How does a small helical protein hold on to a surface that is greasy in one place and charged in the next? The target is a bacterial peptidyl-prolyl cis-trans isomerase, and its site sets aromatic rings and aliphatic side chains among arginines, a lysine and aspartates. A binder has to cover the grease and also place the right charge opposite each charged group. All structures and binding outcomes below are computed predictions, not laboratory results.

Target sequence: MLAASLASANDGSAAITNTNTNTNTNNTDQQDELVSVDIKTSAGDIRLQLNRSKAPITVDNFLTYVSADHYDGTIFHRVIKDFMIQGGGYTEKMKKKVTLPGIKNEADNGLLNQRGTVAMARTAVVDSATSQFFINVKDNQFLNHGVRDFGYAVFGTVTSGMEVVDAIAATATGARDRPLENIVITDVIVVEE

Starting binder, a 63-residue minibinder: MSIEGYSPETIFLMRILEKLIVALRYLKMIRDDDEDEEIDRAIEILEMLVDIIEKELKRRMQQ

The target's greasy patch includes F83, F134, F142 and L143. Around it lie the basic R78, K96, R148 and R176 and the acidic D149 and D177. The binder presents helix 1 (V22 to R31), an acidic loop (D32 to E35) and, from helix 2, D40. Each mutant is compared with the parent, the best design so far.

### Trial 1: Y26F/M29V/I30L

Problem: In helix 1, the binder's Y26 packs on the target's F142, R148 and D149 and hydrogen-bonds to D149. M29 packs on F83, F134, L143 and Y152, while I30 only grazes T123, A124 and Y152. Say what Y26F/M29V/I30L does to the interaction with the target.

Solution: It is predicted to loosen the interaction severely, so the parent stays. The model finds no trustworthy placement for this mutant, leaving no new contacts to read. One plausible reason is that phenylalanine lacks the hydroxyl that tyrosine offers D149, and valine is shorter than methionine.

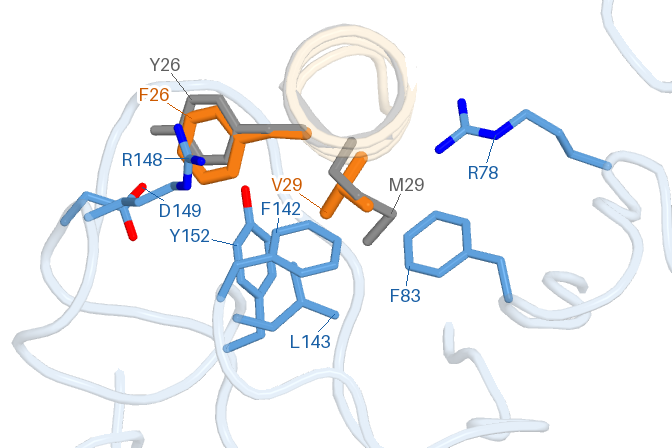
Y26F and M29V near the target's F83, F142, R148, D149 and Y152, with old side chains gray, new ones orange and target residues blue. In every panel, a dashed line is a polar contact in that particular model; the text follows the consensus of the predictions, so the two can differ.

### Trial 2: R25W/D32F/M61I

Problem: R25, in helix 1, hydrogen-bonds through its side chain to the backbone of the target's K81 and D82 and packs on F83 and F142. D32, in the loop, packs on T123. M61, in helix 2, has no steady contact. A colleague wants this checked: is the R25W/D32F/M61I mutant a better binder than the parent?

Solution: No, it is predicted to be a far poorer binder, and the parent is kept. Again no reliable pose emerges. Perhaps the site has little room for two large aromatic side chains at once.

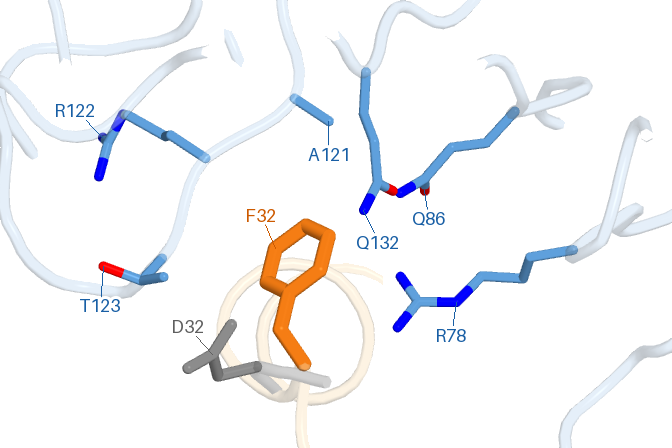
D32F laid onto the parent's pose, near the target's R78, Q86, T123 and Q132.

### Trial 3: I21V/A23E/D34G

Problem: I21 and A23, both in helix 1, make no steady contact with the target. D34, in the loop, just reaches R176. Is I21V/A23E/D34G likely to strengthen binding?

Solution: Yes, the prediction is plainly better, and this mutant becomes the parent. E23 forms a salt bridge with the target's R148, V21 still touches nothing, and G34 stays at the edge of R176. The new pairing of opposite charges probably helps, though the three edits were not separated.

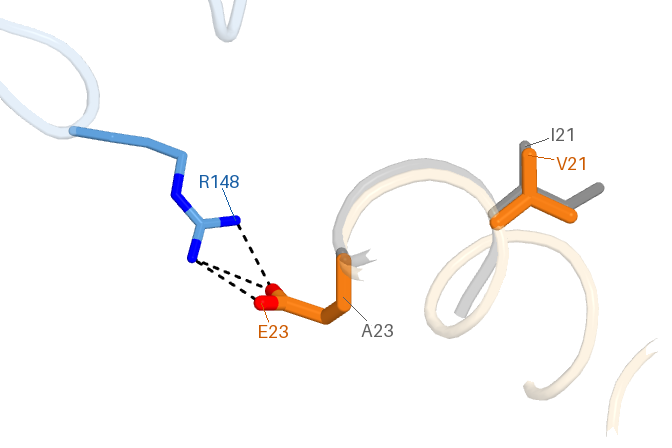
A23E and I21V near the target's R148.

### Trial 4: R25N/I30V/R31M

Problem: In the new parent, R25 hydrogen-bonds to the backbone of the target's K81 and packs on F83 and F142. I30 packs on A124 and shares a backbone-to-backbone hydrogen bond with it. R31, at the end of helix 1, sits near R78 and R176, which carry its own charge. Will R25N/I30V/R31M let the binder engage the target more strongly?

Solution: No, less strongly, by prediction; the parent stays. N25 keeps the packing on F83 and F142 but not the hydrogen bond, V30 merely grazes Y152, and M31 touches nothing steadily. Nearby, the loop's D33 loses its contacts with Y90 and its hydrogen bond to Q132, and that lost polar grip may be part of the cost.

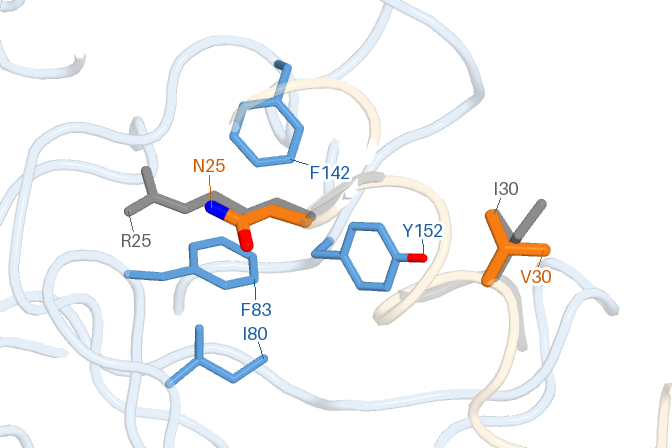
R25N and I30V, with the old binder laid onto the new pose, near the target's I80, F83, F142 and Y152.

### Trial 5: E23K/D32Q/D33Q

Problem: E23 holds its salt bridge with the target's R148. In the loop, D32 packs on T123, while D33 packs on Y90, hydrogen-bonds to Y90 and Q132, and forms a salt bridge with K96. Say what E23K/D32Q/D33Q does to the interaction.

Solution: It is expected to weaken it greatly, and the parent remains. No dependable pose is found. The likely trouble is charge: lysine would repel R148, and neutral glutamine cannot form a salt bridge with K96.

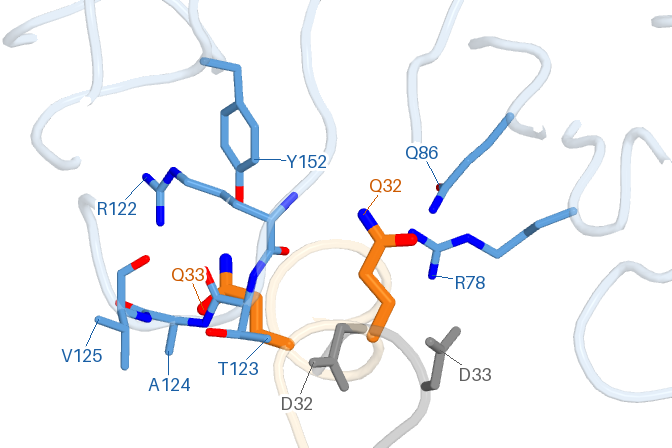
D32Q and D33Q laid onto the parent's pose, near the target's R78, Q86, T123 and A124.

### Trial 6: L24R/R25N/I30V

Problem: R25N and I30V return, this time with R31 left alone and L24R added. L24, in helix 1, has no steady contact. R25 and I30 start with the contacts described in Trial 4. Is this mutant a better binder than the parent?

Solution: Yes, it is predicted to be plainly better, and it becomes the parent. R24 brushes I80, N25 still packs on F83 and F142, and V30 lightly touches A124 and Y152. R31 now packs on R176, and the backbone of G34 hydrogen-bonds to R176, while D33 loses Q132. The smaller N25 seems able to keep the aromatic contacts. Set beside Trial 4, the result points to a cost from R31M, a gain from L24R, or both.

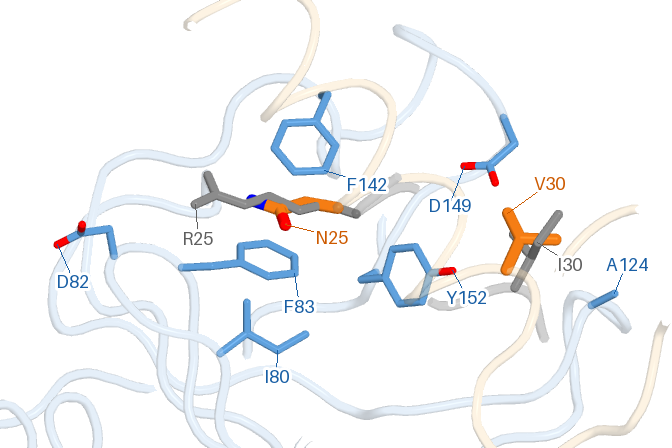
R25N and I30V near the target's I80, F83, A124, F142 and Y152.

### Trial 7: V30M/R31F/D40E

Problem: V30 grazes the target's A124 and Y152. R31 packs on R176 despite the like charges of R176 and R78. D40, in helix 2, forms a salt bridge with R176. Is V30M/R31F/D40E likely to strengthen binding?

Solution: No, it probably weakens it, and the parent stays. M30 gains a backbone-to-backbone hydrogen bond with A124, the backbone of F31 hydrogen-bonds to R78, and E40 keeps the salt bridge. M29 also reaches M84. The loop rearranges, however: D33 takes over the salt bridge to R78 and packs on R176 but lets go of Y90, and D32 loses both R78 and Q86. With gains and losses this mixed, the contacts do not settle the reason.

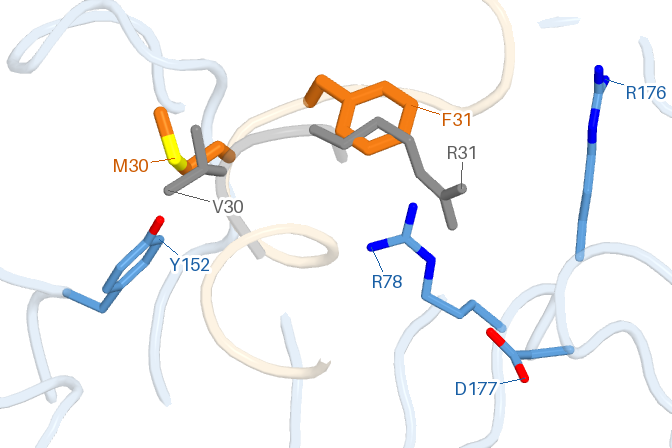
V30M and R31F near the target's R78, Y152, R176 and D177.

### Trial 8: M29K/D32V/D40E

Problem: M29 packs on the target's F83, F134, L143 and Y152. D32 forms a salt bridge with R78 and hydrogen-bonds to Q86, and D40 pairs with R176. Will M29K/D32V/D40E let the binder engage the target more strongly?

Solution: No, far less strongly, according to the model, so the parent is retained. K29 keeps the packing and adds a hydrogen bond to Q86, but its charge sits near that of R78. V32 has no steady contact, E40 holds R176, and D33 loses its salt bridge with K96. A likely reason is that the edits add a positive charge beside R78 and remove the negative one that had balanced it.

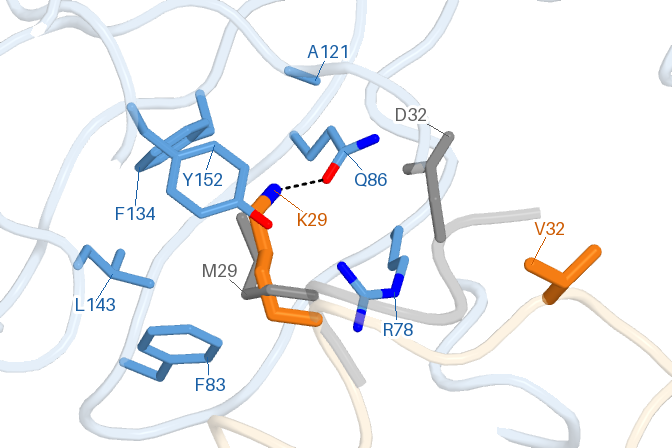
M29K and D32V near the target's R78, F83, Q86, F134 and L143.

### Trial 9: K19A/V22I/L57I

Problem: V22, in helix 1, packs on the target's F142. K19, in helix 1, and L57, in helix 2, have no steady contact. Say what K19A/V22I/L57I does to the interaction.

Solution: Nothing notable; the interaction is predicted to hold, and the parent is kept. I22 still packs on F142, and the other two positions remain without contact. The salt bridge from E35 to R176 disappears, yet the ranking barely moves. Valine and isoleucine are both greasy and branched, which probably makes that exchange mild.

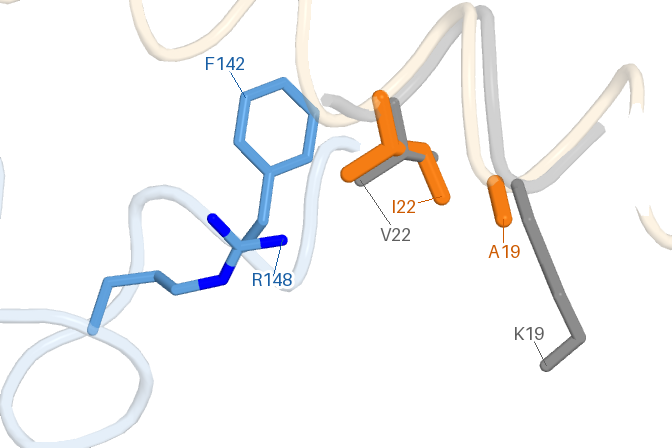
V22I and K19A near the target's F142 and R148.

### Trial 10: E23A/K28E/D33H

Problem: E23 forms a salt bridge with the target's R148. K28, in helix 1, forms one with D177, packs on D177 and I80, and hydrogen-bonds to R78 through its backbone. D33 hydrogen-bonds to Y90 and forms a salt bridge with K96. Is E23A/K28E/D33H a better binder than the parent?

Solution: No, a far poorer one by prediction, and the parent stays. The model offers no pose to trust. The edits take away the charged partners of R148, D177 and K96 together, which probably costs a good deal.

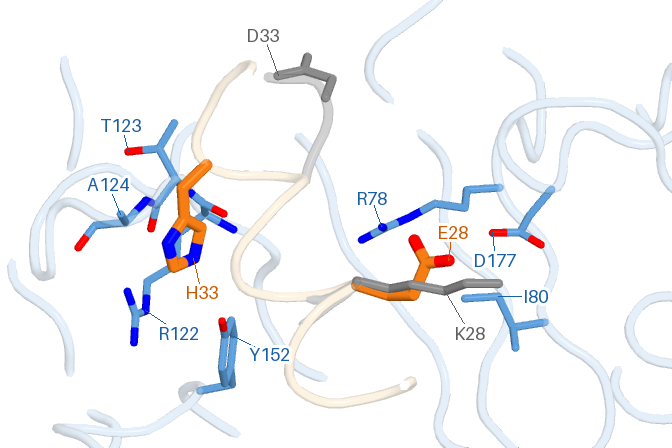
K28E and D33H laid onto the parent's pose, near the target's R78, I80, T123 and D177.

### Trial 11: R24Y/R31K/D32E

Problem: R24 brushes the target's I80, R31 packs on R176, and D32 holds R78 and Q86. Two of these edits, R31K and D32E, preserve charge. Is R24Y/R31K/D32E likely to strengthen binding?

Solution: No, it probably weakens it badly, so the parent remains. E32 keeps both of the aspartate's contacts, but Y24 and K31 have no steady ones. R176 also loses the backbone hydrogen bond from G34 and the salt bridge from D40. The weaker hold on R176 may contribute, though it hardly accounts for so large a drop.

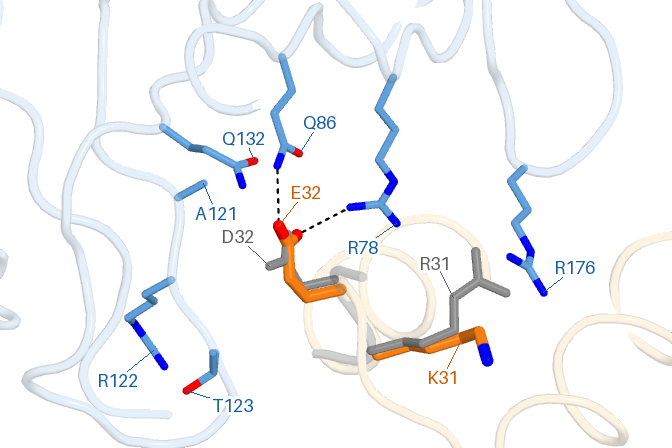
R31K and D32E near the target's R78, Q86, T123 and R176.

### Trial 12: V22I/K28E/R31K

Problem: V22 packs on the target's F142, K28 pairs with D177, and R31 packs on R176. Will V22I/K28E/R31K let the binder engage the target more strongly?

Solution: No, less strongly, the model predicts, and the parent stays. I22 keeps F142. E28 keeps I80 and the backbone hydrogen bond to R78 and gains a salt bridge with R78, but now sits near the like-charged D177. K31 has no steady contact, and G34, E35 and D40 all lose R176. Repulsion between E28 and D177 is a reasonable suspect.

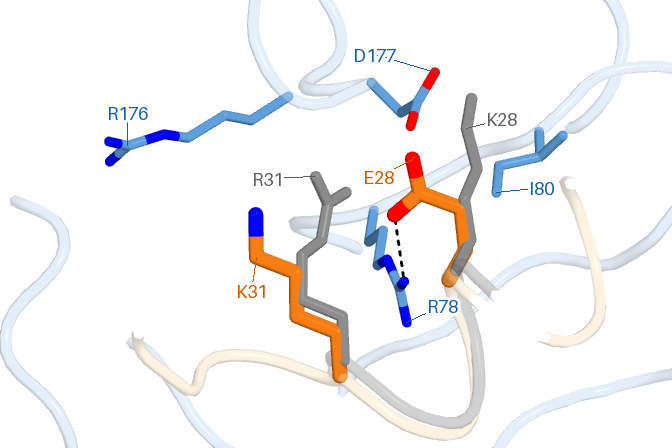
K28E and R31K near the target's R78, I80, R176 and D177.

### Trial 13: R31E/D32T/E35K

Problem: R31 lies close to two target arginines, R78 and R176, and packs on R176. D32 pairs with R78 and hydrogen-bonds to Q86, while E35, in the loop, pairs with R176. Say what R31E/D32T/E35K does to the interaction.

Solution: It is predicted to loosen it, and the parent is kept. E31 does well on paper, with a salt bridge to R78, a hydrogen bond to Q86 and new contacts with R122 and T123. But T32 and K35 have no steady contact, and G34 loses R176. The new acid probably does not make up for the two that are lost.

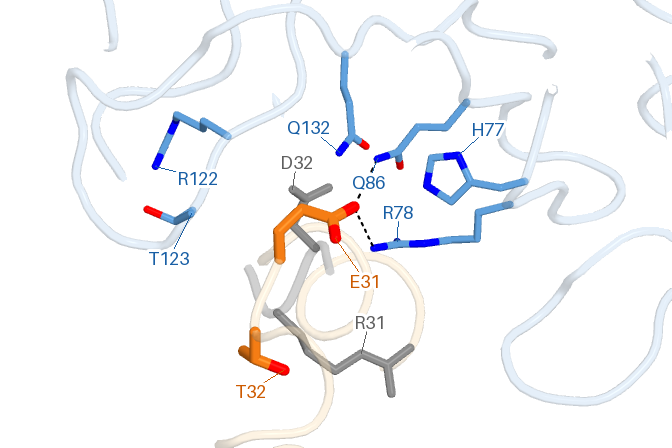
R31E and D32T, with the old binder laid onto the new pose, near the target's R78, Q86, R122 and T123.

### Trial 14: V22P/N25Y/G34D

Problem: V22 packs on the target's F142, N25 packs on F83 and F142, and the backbone of G34 hydrogen-bonds to R176. Is V22P/N25Y/G34D a better binder than the parent?

Solution: No, it is predicted to be far poorer, and the parent stays. P22 still packs on F142, and Y25 even adds I80. D34 only skims R176, while D32 drops R78 and Q86. Proline fits poorly inside a helix, a likely penalty that a view of contacts would not reveal.

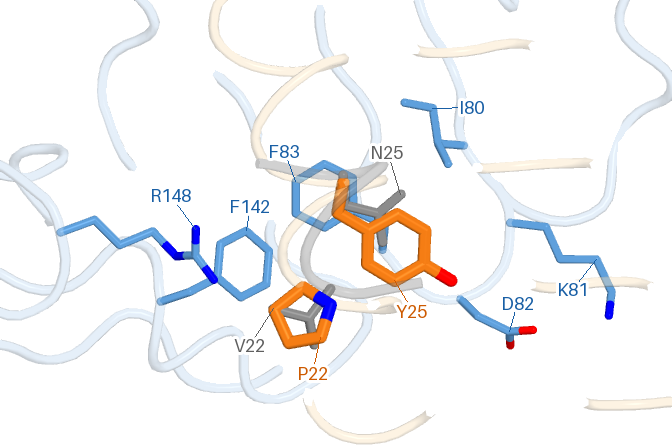
V22P and N25Y near the target's I80, F83 and F142.

### Trial 15: E23R/K28E/R31K

Problem: K28E and R31K appear together again, now with E23R. The parent's E23 pairs with the target's R148, K28 with D177, and R31 packs on R176. Is E23R/K28E/R31K likely to strengthen binding?

Solution: No, it probably weakens it severely, and the parent is unchanged. R23 faces the like-charged R148. E28 pairs with R78 but sits near D177, K31 has no steady contact, and D40 loses R176. R24 does gain a salt bridge with D177. Reversing charge at both 23 and 28 likely sets repulsion where there was attraction.

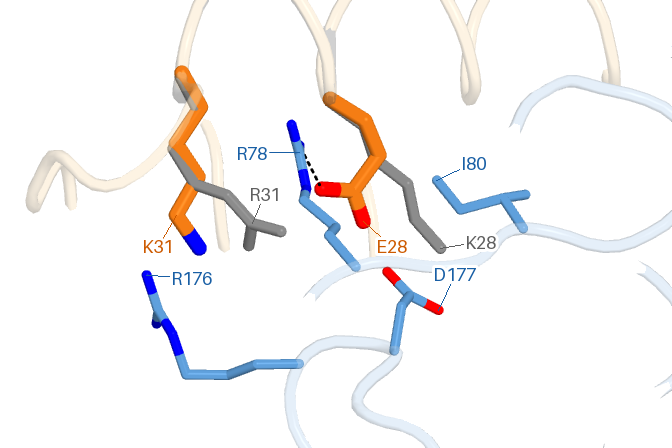
K28E and R31K near the target's R78, I80, R176 and D177.

### The best design and what this target wants

The best design is the Trial 6 mutant, which carries I21V/A23E/L24R/R25N/I30V/D34G relative to the start and is predicted to bind far better than it.

Final sequence: MSIEGYSPETIFLMRILEKLVVERNYLKMVRDDGEDEEIDRAIEILEMLVDIIEKELKRRMQQ

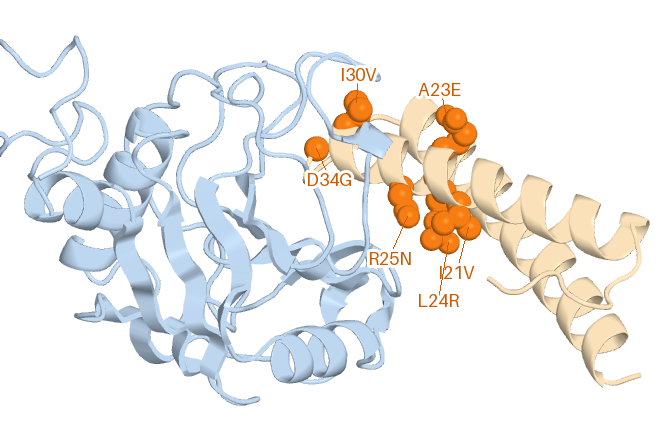
The whole final complex, with the target pale blue, the binder pale orange and the side chains that differ from the start shown as orange spheres.

The predictions favor a greasy core with matched charges around it. Position 22 wants a branched greasy side chain against the target's F142; valine and isoleucine both serve. Position 25 accepts a small polar asparagine against F83 and F142, whereas tryptophan and tyrosine appear only in much weaker mutants. Y26 and M29 are best kept, one for its ring and hydroxyl, the other for its long greasy chain.

Charge matters just as much. Position 23 favors an acid facing R148, and K28 a base facing D177; all three mutants with K28E fall behind. D32 and D33 suit the basic R78 and K96, and E35 and D40 suit R176, although losing E35's salt bridge alongside mild edits changed little. R31 looks awkward beside two arginines, yet every mutant that replaces it ranks lower. Glycine at 34 sits well in the best design.

What to avoid is like charge facing like, proline within helix 1, and neutral replacements for the loop's aspartates. Because the edits came in threes, these are leanings rather than proven single effects.